# Reshaping a Helical Minibinder Against a Cytochrome c Domain

The target was a cytochrome c domain-containing protein from Pseudomonadota. Its binding site spanned short helices and neighbouring loops, where nonpolar side chains lay among polar and charged ones.

Target sequence: MKLLPIMLFAAVSTAMLNGQAVAADGAKLFAEKTCTACHGKDAKTPLMPDYPKIAGQNEAYMIKQMNDIKSGARANGNSAAMKGVMVLVSDQDVKDIAAYVSKLKP

Starting minibinder, 79 residues: SQLSMLKAIRASLKMFARVAEKTDDAEDLRNIIKALEEPREKLKSMGVPRRLKRFARRVLRKTARILRRVRRKLRRVLQ

Structure prediction before any mutation:
Amino acid sequence: MKLLPIMLFAAVSTAMLNGQAVAADGAKLFAEKTCTACHGKDAKTPLMPDYPKIAGQNEAYMIKQMNDIKSGARANGNSAAMKGVMVLVSDQDVKDIAAYVSKLKP
Amino acid sequence: SQLSMLKAIRASLKMFARVAEKTDDAEDLRNIIKALEEPREKLKSMGVPRRLKRFARRVLRKTARILRRVRRKLRRVLQ
Repeated sequence: MKLLPIMLFAAVSTAMLNGQAVAADGAKLFAEKTCTACHGKDAKTPLMPDYPKIAGQNEAYMIKQMNDIKSGARANGNSAAMKGVMVLVSDQDVKDIAAYVSKLKP
Repeated sequence: SQLSMLKAIRASLKMFARVAEKTDDAEDLRNIIKALEEPREKLKSMGVPRRLKRFARRVLRKTARILRRVRRKLRRVLQ
């Protein structure tokens, strides 16, 4: 009896459900923190040409960029306006949003 | 700092007004409204130094004007 393949399949399914829960939390935060209003619901259809497409960007890079905008270390271009949005975004929110957006199709 | 927060709020107002003008998504508009309302609560809890009260008043007055425009847009979208 080959129980190992069944257990591996069940473990993968459990991981996908947990990943969906994390993605759903990040998806909710992405909308509630007004990210979708500028970057699009898919994070790659920006409402205005000067806003970046961010779907599928590296998770650690996005965390660093959001934190740098939040702190003011990144202040070029439209970063000042995005800093105003980041007032509403906690350090944990940054992590959850980046985890979600990094897994979106570019 | 309260000064940094006020400057950040001011900088976001042009962006929120521009986005609200272009979007017809009701949920995005509702979230923008919440984002425009929330800074009052945060500033209230932190307090505003006497030297910043005039600046804070100007920023929040402009916020209120933008908020009225976004609410008007939401009503149009929902009809």

None of these binders was made or assayed, and all structures and binding effects were computed.

In the starting model, the binder's first helix laid Ser12, Met15 and Phe16 across target Gly84, Ala81, Val85 and Thr34, while Arg18, Val19 and Lys22 covered target Ala37, Leu47 and Met48. Asp25, in the binder's connecting loop, paired with target Lys41. On the second helix, Asp28 met target Thr36 and Ala37, and Asn31 met target Ala31 and Glu32.

Each variant was built on the best design so far, called the template, and compared with it. Changes were carried forward only when predicted binding improved.

## Around the turn between the first two helices

With Asn31Arg, the modelled complex seemed more loosely bound. Binder Asn31 had hydrogen-bonded to the backbone of target Ala31 and rested against Glu32. The arginine could not be placed reliably, but a long, charged side chain may have been a poor substitute for a short amide so close to the target's backbone. The starting design remained the template.

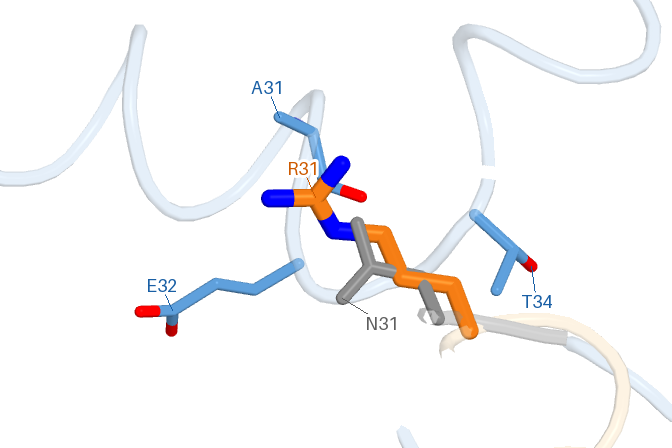
Asn31Arg beside target Ala31, Glu32 and Thr34, with the old side chain in gray, the new one in orange and target residues in blue. The close-ups each come from a single predicted structure, whose polar contacts are dashed; the text goes by what most predictions agree on, which may be fewer bonds.

Against the target, Lys22Leu made for an essentially unchanged binder in the prediction. At this first-helix position, both side chains lay against target Leu47 and Met48. Lysine has a long hydrocarbon stem, which probably already supplied what leucine could offer. The template kept Lys22.

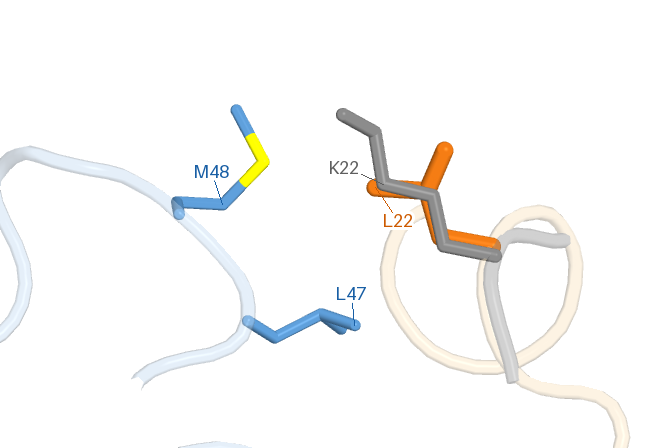
Lys22Leu with target Leu47 and Met48.

The model's output for Asp25Ser was impaired binding. The binder's loop aspartate had formed a salt bridge with target Lys41. Serine's position was uncertain, but a neutral hydroxyl cannot reproduce a charge pair, which likely explained the loss. Asp25 stayed.

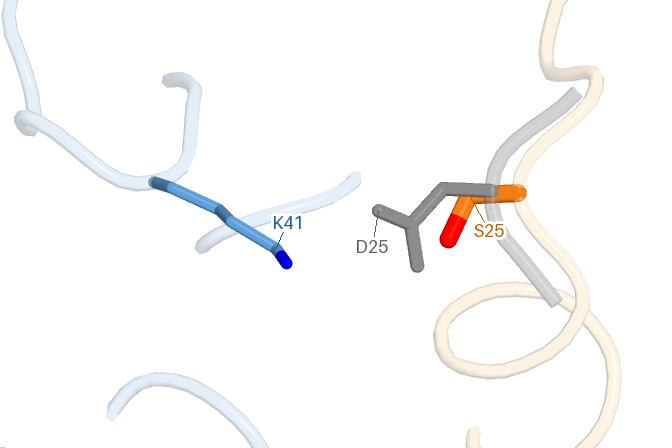
Asp25Ser with target Lys41.

The variant combining Ser12Tyr, Asn31Leu and Ala35Val was predicted to be affinity-reducing. Binder Ser12 had sat against target Gly84, Asn31 had bonded to the Ala31 backbone, and Ala35 had grazed Thr34 and Leu88. None of the replacements took up a dependable position. Leucine's side chain cannot make asparagine's hydrogen bond, and tyrosine may have crowded the target, but the effects could not be separated. All three were dropped.

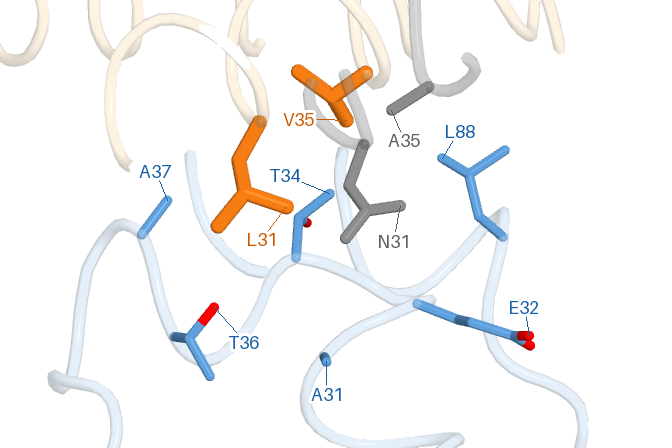
Asn31Leu and Ala35Val among target Ala31, Glu32, Thr34, Thr36, Ala37 and Leu88.

When Ile32Met was introduced into the binder, predicted binding improved. Before and after, this second-helix residue only brushed target Thr34 and Ala37, so the contacts did not explain the gain. Methionine is more flexible than the beta-branched isoleucine and generally suits helices better, which may have helped. Met32 entered the template.

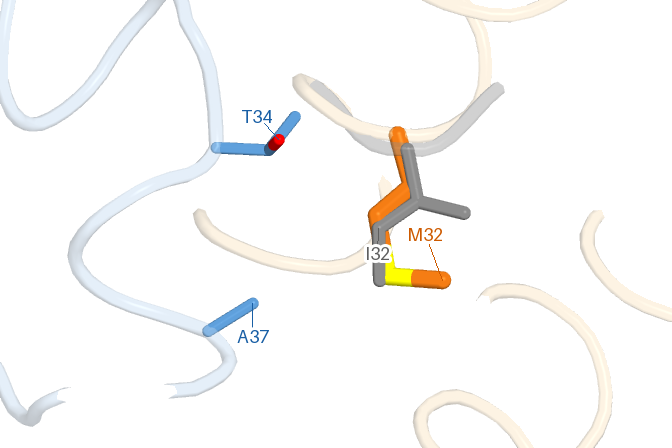
Ile32Met with target Thr34 and Ala37.

With Asn31Val, the computed complex seemed far more loosely bound. Valine had no well-defined placement, and its side chain could not replace the hydrogen bond from binder Asn31 to the backbone of target Ala31. Taken with the arginine and leucine variants, this suggested a need for a compact polar group here. Valine's low helix propensity may have added to the cost, and the change was discarded.

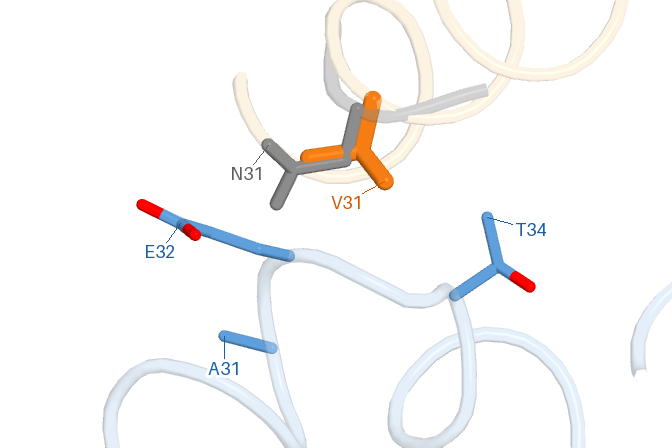
Asn31Val with target Ala31, Glu32 and Thr34.

## Along the target helix from Ala80 to Leu88

Against the target, Pro39Tyr made for a far better predicted binder. Proline, within the binder's second helix, had touched target Leu88. Tyrosine kept that contact, lay against Gly84 and hydrogen-bonded to the backbone of Gly84 and Val85. The binder's first helix also engaged further: Ser4 hydrogen-bonded to target Lys83, Ala8 settled against that lysine, and Met5 met Val87.

Two benefits plausibly combined. Removing proline can restore a helix's backbone hydrogen bonding, and tyrosine could reach target backbone left accessible by a glycine. This variant became the template.

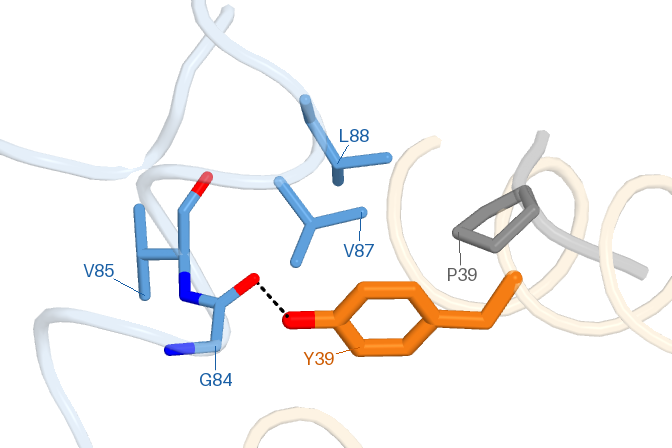
Pro39Tyr with target Gly84, Val85, Val87 and Leu88.

For Ala8Glu, the model returned greatly impaired binding. On the binder's first helix, glutamate kept alanine's contact with target Lys83 and added a salt bridge to it, while binder Asn31 gained packing against target Ala31. However, binder Ser4 lost its hydrogen bond to Lys83, and Arg18 lost contact with target Met48. The larger, charged residue may have disturbed the seating of the helix by more than a salt bridge could repay. Ala8 was retained.

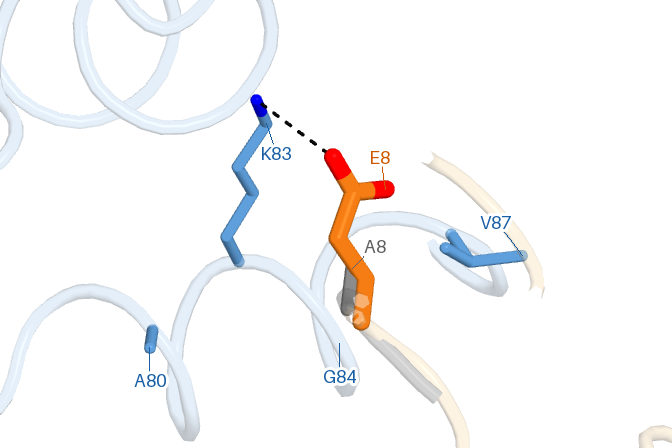
Ala8Glu with target Ala80, Lys83, Gly84 and Val87.

Together, Met15Tyr, Asn31Trp and Lys42Val were computed to be strongly affinity-reducing. Binder Tyr15 kept methionine's contacts with target Cys38 and Ala81 and added Met48 and Tyr51. Trp31 lay against target Ala31 and Glu32 without the backbone hydrogen bond, and Val42 scarcely reached Val87, where lysine had rested. Elsewhere, binder Ser12 gained target Ala81 and Glu38 gained Leu88. The missing bond at position 31 fitted the earlier losses, although no single change could be blamed. The template stood.

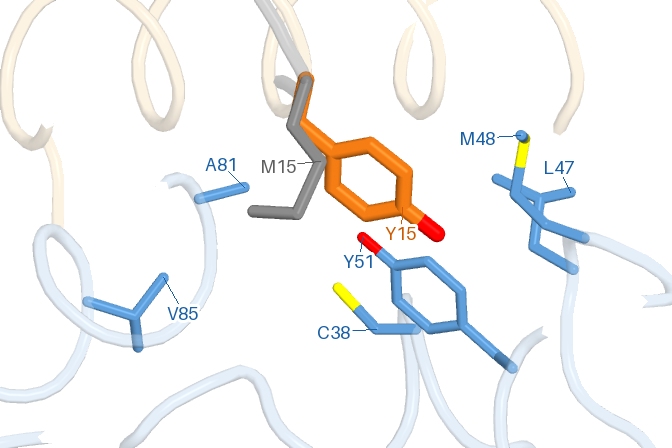
Met15Tyr with target Cys38, Leu47, Met48, Tyr51, Ala81 and Val85.

When Ala35Met was introduced, predicted binding stayed about the same. The binder's alanine had only skimmed target Thr34 and Leu88, whereas methionine pressed against both, as well as Lys33 and Val85. Binder Met32 also gained contact with Thr34, and Glu38 with Leu88. The cost of ordering a flexible side chain may have offset the extra packing. The change was not kept.

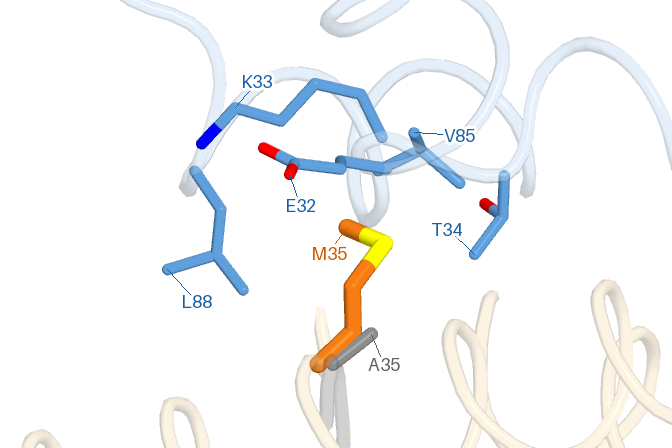
Ala35Met with target Glu32, Lys33, Thr34, Val85 and Leu88.

With Glu38Asp, the modelled complex seemed just as tightly bound. On the binder's second helix, glutamate had made glancing contact with target Leu88, and aspartate sat more firmly against it. The charge was unchanged, and a short acid probably had little to gain from a leucine. Glu38 remained in the template.

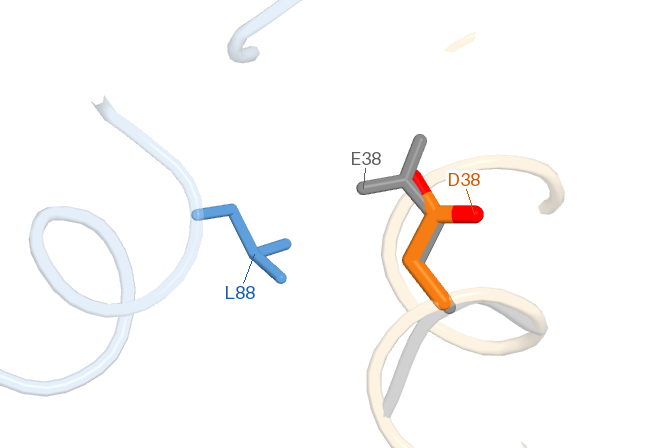
Glu38Asp with target Leu88.

Lys42Arg made for a binder of about the same predicted strength. Arginine preserved lysine's packing against target Val87 and added a hydrogen bond to its backbone, while binder Glu38 gained contact with target Leu88. Near the edge of an interface, such a bond may merely replace one to water. Lys42 stayed.

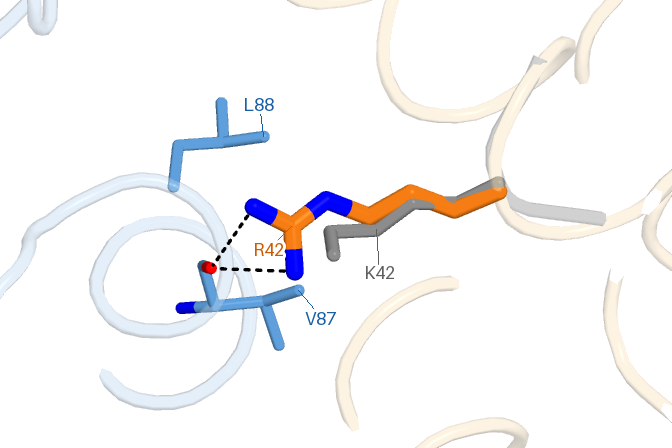
Lys42Arg with target Val87 and Leu88.

The model's output for Met15Tyr, Ala35Phe and Tyr39Gln together was severely impaired binding. Binder Tyr15 held target Ala81 but traded Cys38 for Tyr51. Phe35 reached well beyond alanine, meeting target Lys33, Thr34, Val85 and Leu88. Gln39 lost tyrosine's hydrogen bonds to the backbone of Gly84 and Val85 and hardly reached Gly84 or Leu88. Given the earlier gain from Tyr39, its removal was the likeliest cause, though this variant did not isolate it. None of the changes was kept.

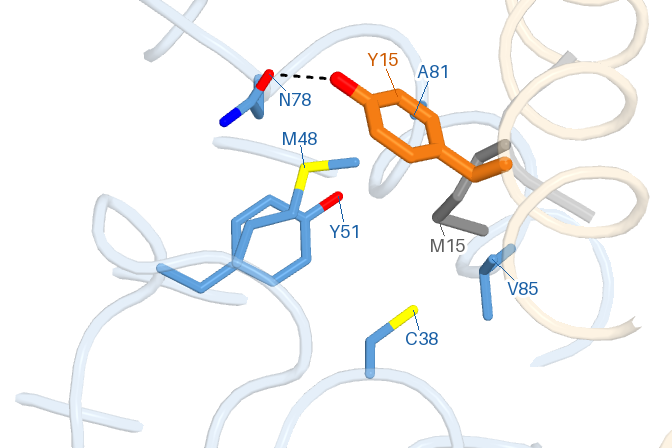
Met15Tyr with target Cys38, Met48, Tyr51, Asn78, Ala81 and Val85.

## The target surface from Lys33 to Tyr51

Asp28His was predicted to be an affinity-reducing change. In the template, binder Asp28 hydrogen-bonded to target Thr36, lay against Thr36 and Ala37, and formed a salt bridge with Lys41. Histidine preserved only the Thr36 interactions. Giving up Ala37 and Lys41 with nothing in exchange probably accounted for the decline, and the variant was set aside.

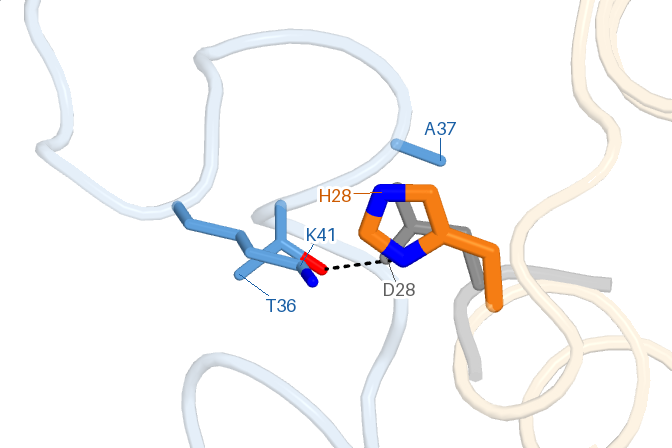
Asp28His with target Thr36, Ala37 and Lys41.

When Phe16Tyr, Asp28Ile and Glu38Lys were introduced together, computed binding improved. Binder Tyr16 stayed against target Thr34 and added a hydrogen bond to it, giving up phenylalanine's contact with Val85. Ile28 lost aspartate's hydrogen bond and salt bridge but, unlike histidine, packed across target Thr36, Ala37 and Lys41. Lys38 left the fringe of target Leu88 and approached Lys33, a pairing of like charges that would normally be unfavorable.

The first helix's contacts shifted too. Binder Met15 gained target Met48 and Tyr51, Val19 gained Met48, and both Val19 and Lys22 lost Leu47. The new hydrogen bond and nonpolar packing may have outweighed the losses, but the credit belonged to the set. All three changes entered the template.

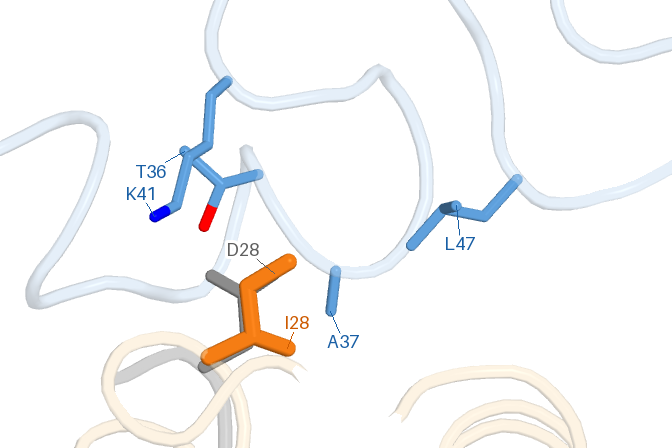
Asp28Ile with target Thr36, Ala37, Lys41 and Leu47.

With Val19His, the predicted complex seemed more loosely bound. The binder's valine had rested on target Ala37 and Met48. Histidine instead met Cys38, Leu47 and Tyr51, hydrogen-bonding to the tyrosine. Binder Lys22 regained Leu47, but Met15 lost Met48 and Tyr51, and Met32 lost Ala37. The polar ring appeared to win its contacts at the expense of its neighbours' packing. Val19 was retained.

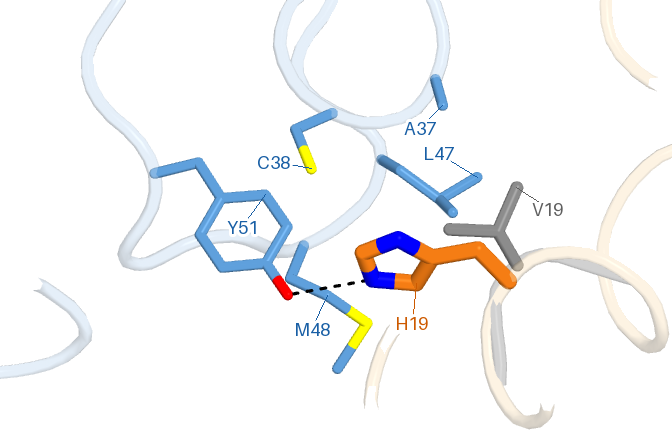
Val19His with target Ala37, Cys38, Leu47, Met48 and Tyr51.

Against the target, Val19Ile made for a binder with little change in expected affinity. Isoleucine kept valine's contacts with target Ala37 and Met48 and extended to Cys38 and Leu47. This nonpolar patch apparently tolerated an extra carbon without rewarding it, and the template was left as it was.

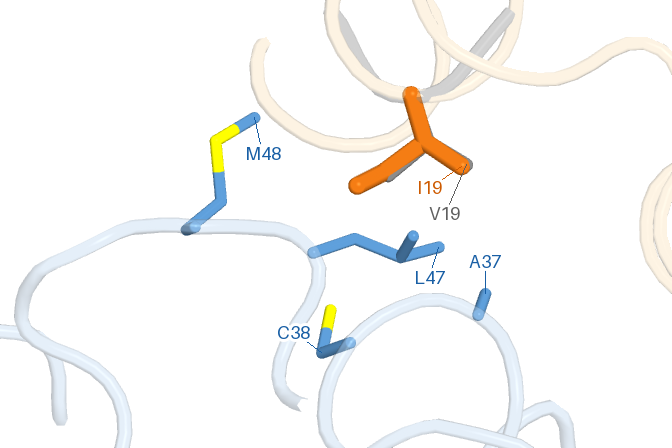
Val19Ile with target Ala37, Cys38, Leu47 and Met48.

## The interface as a whole

The best design carried Phe16Tyr, Asp28Ile, Ile32Met, Glu38Lys and Pro39Tyr. It was predicted to bind far better than the starting design, and its interface was modelled with confidence.

Final sequence: SQLSMLKAIRASLKMYARVAEKTDDAEILRNMIKALEKYREKLKSMGVPRRLKRFARRVLRKTARILRRVRRKLRRVLQ

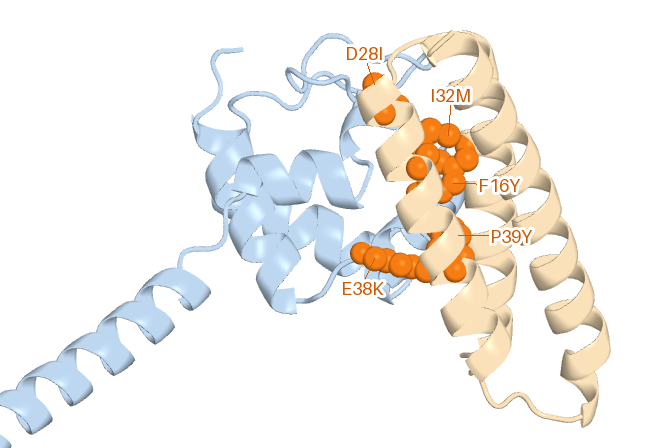
The whole final complex, with the target in pale blue, the binder in pale orange and the side chains that differ from the start as orange spheres.

The predictions favored a binder that hydrogen-bonded to the target's backbone at separate ends of the site. Tyrosine at binder position 39, facing target Gly84, Val85 and Leu88, gave the largest gain. Asparagine at 31 held target Ala31, and every variant that replaced it fared worse. In the binder's loop, aspartate was preferred to serine at 25, opposite target Lys41, which also paired with binder Glu27 in the final model.

Across the middle of the site, the models favored mostly nonpolar side chains against target Ala37, Cys38, Met48 and Tyr51: methionine at binder position 32, valine or isoleucine at 19, and the original Met15, which was never changed alone. Tyr16, Ile28 and Lys38 were supported only as a group. Positions 22, 35, 38 and 42 tolerated the single changes tried without a predicted benefit.

The changes to avoid, by these predictions, were proline at 39, glutamate in place of the small Ala8, histidine at 19 or 28, and loss of the amide at 31. A new salt bridge or hydrogen bond was not enough to improve predicted binding at positions 8 and 19, where it came with the loss of neighbouring contacts.